The target is the cyanobacterial heterocyst frequency control protein PatD.

Target sequence: MSIDAFRQSYAALHQQLEQFQAIAVQDDPQWMRTSFARIQQDFQQIVQQFDAIDLPHPIPACQTEISKQLRLLGMDVMYLQAARLSTTADNRRSQLLDRVEMLKGFCETVLSAISAEPT

Starting nanobody, numbered sequentially along the chain: QVQLVESGGGLVQTGGSLRLSCAASGRTSRSNTIGWFRQAPGKEREFVSSIFLAGGITFYANSVKGRFTISRDNAKNTVYLQMNSLKAEDTAVYYCAASRRFGYNYNDESSFAYWGQGTQVTVSS

This is the structural model for those sequences.
């Protein structure tokens, strides 16, 4: 697997997180579940397809955190959809959006680390 | 609003050690990055080290790798810079800084919105 394919996979994951963020603002539960499922699948493919590559710091640490935060994001989606009061839903949506920003930040960190490689 | 206070600067001999502290007060977020920058006389301020509050992921300038260690005390809202094997070129005013978020800008001065007043580190031969 090439480093270029790895970069393209993370760029796609970052775009999916941006799309999910926009969906979450619009409060469409089915669209959120579908988008989240694709994000999980795309990340799992990155880990599986590039498992044999010796990736430099900070990439392995970022991938460990992405895995953790995606599990928590799935819980955020469930808690938001279970909310019955608008105040509770607003609080849960805010927490969900903060986590999406964190996930985007880890993806951006991975992409920056790849770009520091000699050409 | 985030306020940052550095401490632990001083005079030390070449080869010696110092530990800087950055105490943060006010509202911080798990999305913040805390970093150390330094400015020697007549030079531009330069990146030294940073840490993502989320996950504790650390970064270092090449000139300090292996000699400096950044860490966080989760209980005290304090970030530390352990400086070992100090050299004359490490003499500078050291600033603690905080960003509003982390990402690929973990070493870019313009991404840091909050700054401490600085603490002087002087390394003598």
């Amino acid at each position: 697997m090439s480093i270029d394919a790895f970069r393209q996979s993370y760029a796609a994951l970052h775009q999916q997180l941006e799309q999910f963020q926009a969906i979450a603002v619009q409060d469409d539960p089915q669209w959120m579940r579908t988008s989240f499922a694709r994000i999980q699948q795309d990340f799992q493919q990155i880990v599986q397809q590039f498992d044999a590559i010796d990736l430099p710091h900070p990439i392995p640490a970022c991938q460990t955190e992405i895995s953790k935060q995606l599990r928590l994001l799935g819980m955020d989606v469930m808690y938001l959809q279970a909310a019955r009061l608008s105040t509770t839903a607003d609080n849960r949506r805010s927490q969900l959006l903060d986590r999406v920003e964190m996930l985007k930040g880890f993806c951006e960190t991975v992409l920056s680390a790849i770009s520091a490689e000699p050409t | 609003q985030v306020q940052l206070v550095e401490s632990g600067g001083g005079l030390v001999q070449t080869g010696g050690s110092l530990r800087l502290s950055c105490a943060a007060s006010g509202r911080t977020s798990r999305s913040n990055t805390i970093g150390w920058f330094r400015q020697a006389p007549g030079k531009e301020r330069e990146f030294v080290s940073s840490i993502f509050l989320a996950g504790g992921i650390t970064f270092y300038a090449n000139s300090v790798k292996g000699r400096f260690t950044i860490s966080r005390d989760n209980a005290k809202n304090t970030v530390y810079l352990q400086m070992n094997s100090l050299k004359a070129e490490d003499t500078a005013v050291y600033y603690c800084a905080a960003s509003r978020r982390f990402g690929y800008n973990y070493n870019d001065e313009s991404s840091f919105a909050y700054w401490g007043q600085g603490t002087q580190v002087t390394v003598s031969s």

All structures and effects described here are computed, and none has been confirmed by experiment.

The first round makes Asn107Tyr in the binder's CDR3, where the asparagine has no stable contact with the target. Against the parent sequence, the best design so far, the variant is predicted to be worse. The tyrosine only grazes the target's Ser112, so its added bulk seems to buy little, though the contacts do not explain the loss.

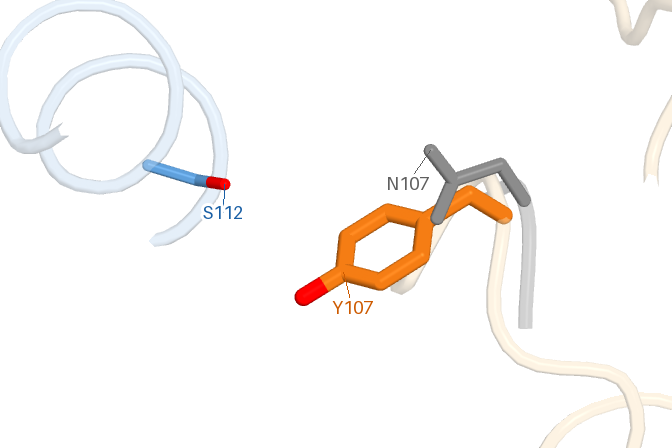
Asn107Tyr near the target's Ser112, with the old side chain in gray, the new one in orange and target residues in blue. Only one of the repeated predictions is pictured each time, with dashes for its possible hydrogen bonds; the discussion ignores those that don't recur across predictions.

Phe59Met replaces a CDR2 ring that rests against the target's Pro58 and Thr109. The model reports impaired binding and cannot place the variant reliably. Methionine is also hydrophobic, but a flexible chain probably supports this contact less well than a flat, rigid ring.

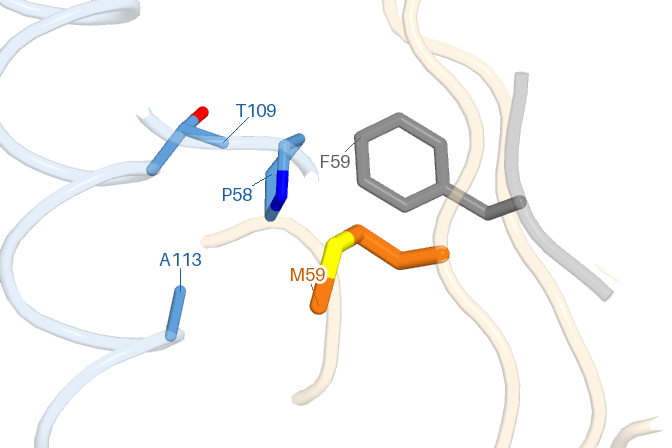
Phe59Met with the target's Pro58, Thr109 and Ala113.

Phe59Lys exchanges the same ring, on the target's Pro58 and Thr109, for a charged side chain. Predicted binding falls sharply relative to the parent sequence, and the pose is uncertain. A likely reason is that proline and threonine offer no countercharge to repay the cost of drawing lysine away from water.

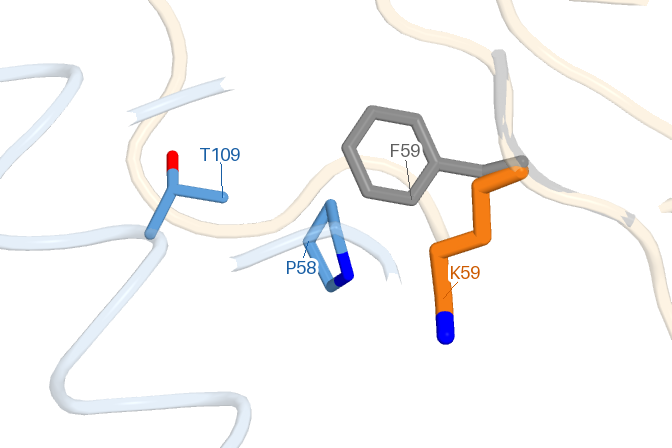
Phe59Lys laid onto the parent's pose, with the target's Pro58 and Thr109.

The next round pairs Gly55Ser with Thr58Gln in CDR2. The glycine brushes the target's Glu65, while the threonine makes a backbone hydrogen bond to the target's His57. The model suggests that the pair leaves affinity far lower than before. No dependable complex emerges, and this round alone cannot divide the loss between the mutations.

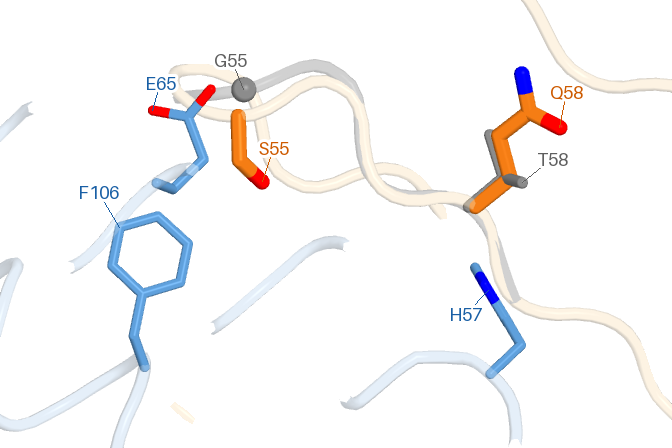
Gly55Ser and Thr58Gln laid onto the parent's pose, with the target's His57, Glu65 and Phe106.

Phe52Asn and Phe59Trp alter the CDR2 rings that meet the target's Thr109, the latter also covering Pro58. Introducing both greatly lowers predicted affinity and leaves the binder's placement in doubt. Asparagine gives up nonpolar surface and tryptophan demands more room, so either could be responsible.

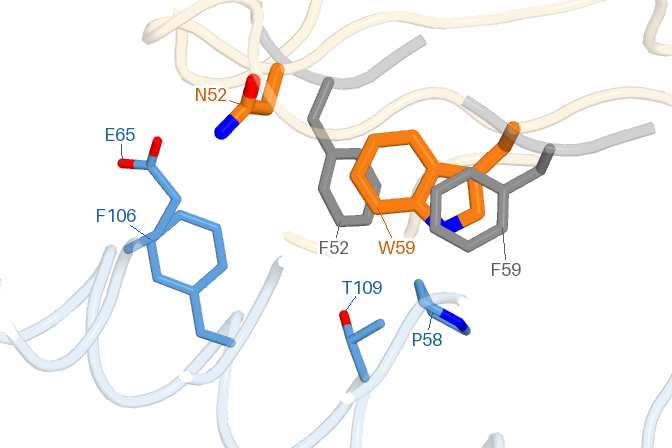
Phe52Asn and Phe59Trp with the target's Pro58, Glu65, Phe106 and Thr109.

Phe52Ser again replaces the ring on the target's Thr109, now together with Phe102Ile at a CDR3 position that has no lasting contact. The variant is predicted to be far worse than the parent sequence, with no trustworthy pose. Both rounds that put a small polar residue at binder position 52 fare badly, which hints that the ring matters, but each includes a second mutation.

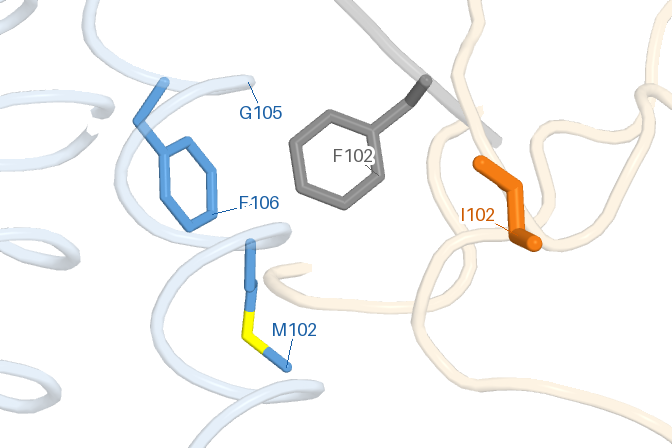
Phe102Ile laid onto the parent's pose, with the target's Met102, Gly105 and Phe106.

Gly55Ser now appears alone, at the CDR2 glycine that lightly touches the target's Glu65. Modelled binding is severely impaired, and the complex is poorly defined. This mutation is therefore enough to account for the earlier loss alongside Thr58Gln. So light a contact hardly explains the effect; the loop may need a backbone conformation that favors glycine, or may lack room for a side chain.

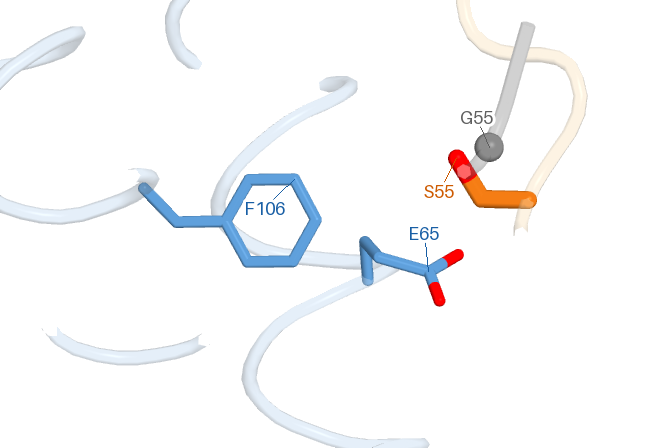
Gly55Ser with the target's Glu65 and Phe106.

Asn107Tyr returns with Glu109Pro, both at CDR3 positions that make no regular contact with the target. Together they reduce predicted binding relative to the parent sequence, and the model settles on no clear pose. Proline could distort the loop, but the tyrosine is already unfavorable alone, so the proline's part is unknown.

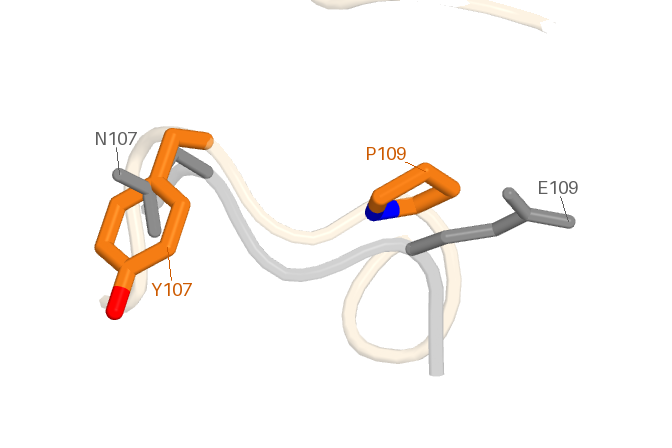
Asn107Tyr and Glu109Pro, with no target residue close enough to be drawn.

Phe59Gly removes the CDR2 side chain that lies on the target's Pro58 and Thr109. The model puts affinity much lower than before and cannot position the binder with confidence. Taken with methionine and lysine, this suggests that the site needs nonpolar bulk, with a charge or a missing side chain costing most.

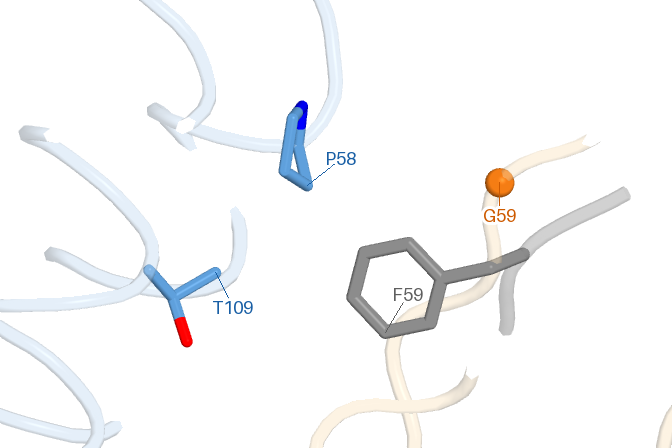
Phe59Gly with the target's Pro58 and Thr109.

Phe102Leu and Gly103Ile change neighboring CDR3 residues, neither in steady contact with the target. Introducing them raises predicted affinity, and the variant becomes the parent sequence. Leu102 settles against the target's Gly105 and Phe106, and the binder's Tyr104 gains a contact with Thr109, while Ile103 makes no persistent contact. Leucine may fit the opening that a glycine leaves on a helix, and isoleucine may stiffen the loop, but neither mutation is tested alone.

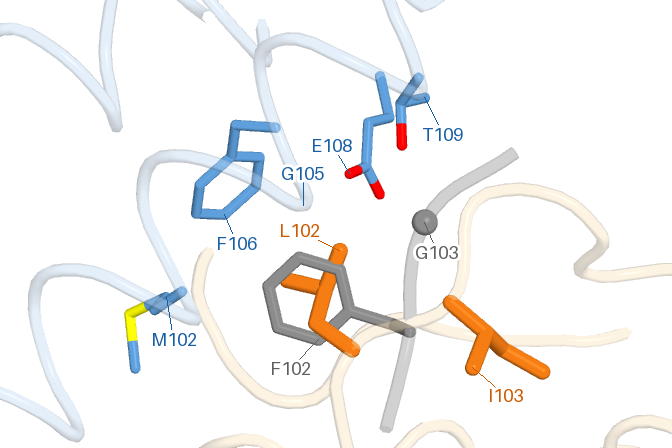
Phe102Leu and Gly103Ile with the target's Met102, Gly105, Phe106, Glu108 and Thr109.

Tyr104Asn shortens a CDR3 side chain that now spans the target's Glu108, Thr109 and Ser112. The variant is computed to be worse than the new parent sequence. Asparagine retains only the contact with Glu108, apparently lacking the reach and breadth to cover successive turns of the helix.

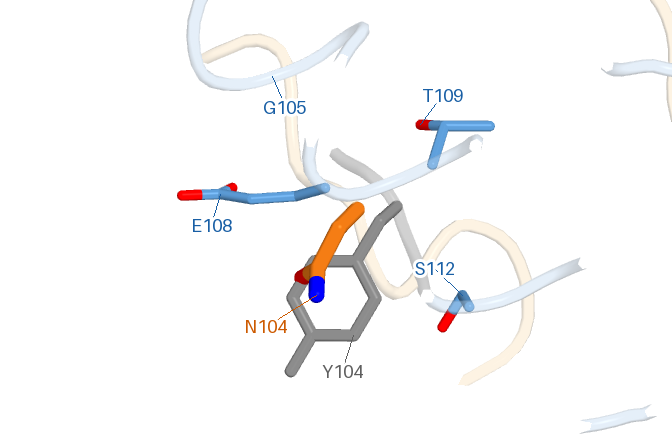
Tyr104Asn with the target's Gly105, Glu108, Thr109 and Ser112.

Phe52Tyr adds a hydroxyl to the CDR2 ring beside the target's Thr109. The model reports improved binding, and the mutation is carried forward. Tyr52 still leans on Thr109, now hydrogen bonds to it, and also reaches the target's Phe106. Threonine presents both a methyl group and a hydroxyl, so a ring with a polar tip plausibly complements it better than a plain ring.

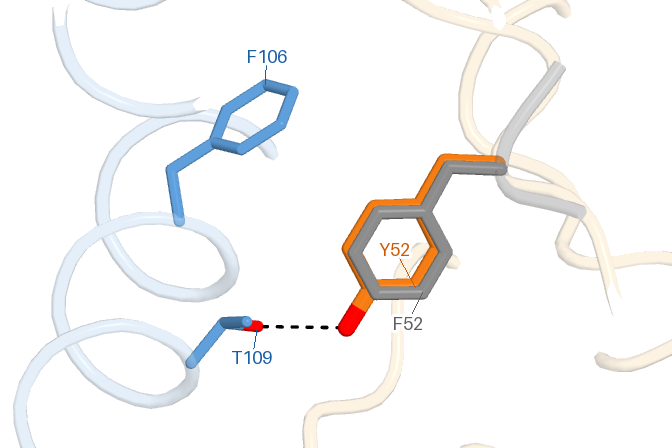
Phe52Tyr with the target's Phe106 and Thr109.

Asn32Ala trims a CDR1 residue that has no stable contact with the target. Predicted binding improves, and the alanine joins the parent sequence. It makes no steady contact either, so the interface offers no direct explanation; an effect on loop shape is possible.

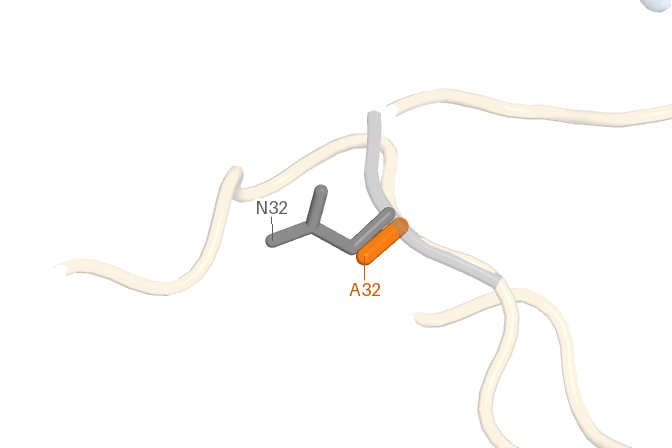
Asn32Ala, with no target residue near enough to be shown.

Ile57Val takes one carbon from a CDR2 side chain nestled among the target's Ala61, Cys62 and Phe106. The model suggests that this leaves affinity far lower than before, with no reliable pose. Conservative as the mutation looks, valine is probably too short to fill this hydrophobic patch.

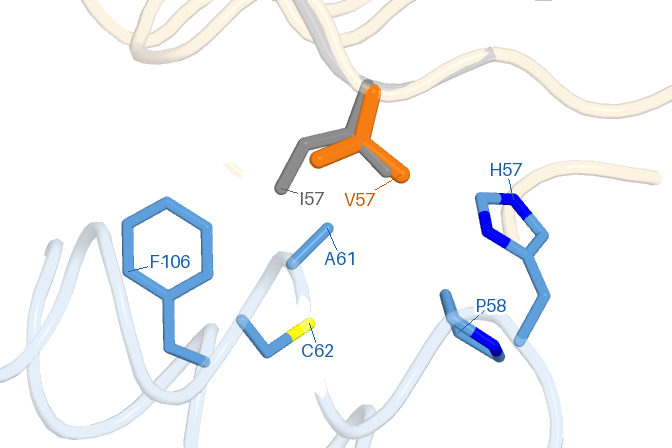
Ile57Val laid onto the parent's pose, with the target's His57, Pro58, Ala61, Cys62 and Phe106.

Phe59Met is tried again in the current parent sequence, where the ring rests on the target's Pro58 but no longer on Thr109. Introducing it keeps predicted affinity about where it was, and the phenylalanine is retained. Methionine makes only glancing contact with Pro58. The same mutation is unfavorable in the starting design, so the interface may now depend less on this ring, perhaps because of the contacts gained in the intervening rounds.

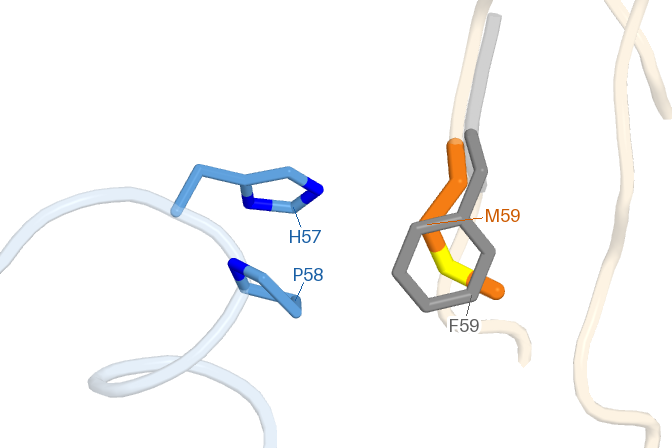
Phe59Met with the target's His57 and Pro58.

The best design overall carries Asn32Ala, Phe52Tyr, Phe102Leu and Gly103Ile. It is predicted to bind far better than the starting nanobody, and its interface is modelled with confidence.

Final sequence: QVQLVESGGGLVQTGGSLRLSCAASGRTSRSATIGWFRQAPGKEREFVSSIYLAGGITFYANSVKGRFTISRDNAKNTVYLQMNSLKAEDTAVYYCAASRRLIYNYNDESSFAYWGQGTQVTVSS

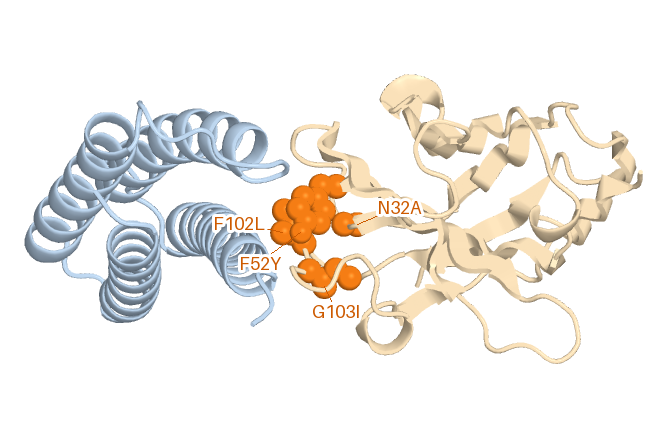
The final complex, with the target in pale blue, the binder in pale orange and the side chains that differ from the start as orange spheres.

For PatD, the predictions favor close, largely nonpolar coverage of the helical face around its Phe106 and Thr109. In CDR2, that means Tyr52, whose ring and hydrogen bond suit Thr109, and the full length of Ile57 against Ala61, Cys62 and Phe106. Binder position 59 calls for a sizable hydrophobic side chain over Pro58, with phenylalanine the safer choice and methionine tolerated only in the improved background. In CDR3, the predictions favor the broad ring of Tyr104 across Glu108, Thr109 and Ser112, and Leu102 on Gly105 and Phe106, accompanied by Ile103. Gly55 and Ala32 of the binder are also preferred, possibly for their effect on the loops.

Other contacts complete the modelled interface without being tested individually. The binder's Ala54 lies against the target's Met102 and Phe106, and its Ser31 also meets Met102. Its Thr58 keeps the backbone hydrogen bond to His57, and its Arg101 forms a salt bridge with the target's Glu101.

On the binder, the predictions argue against shortening Ile57 or Tyr104, placing serine at 55, lysine or glycine at 59, or tyrosine at 107. Small polar residues at 52 also look unfavorable, although that evidence comes only from paired mutations.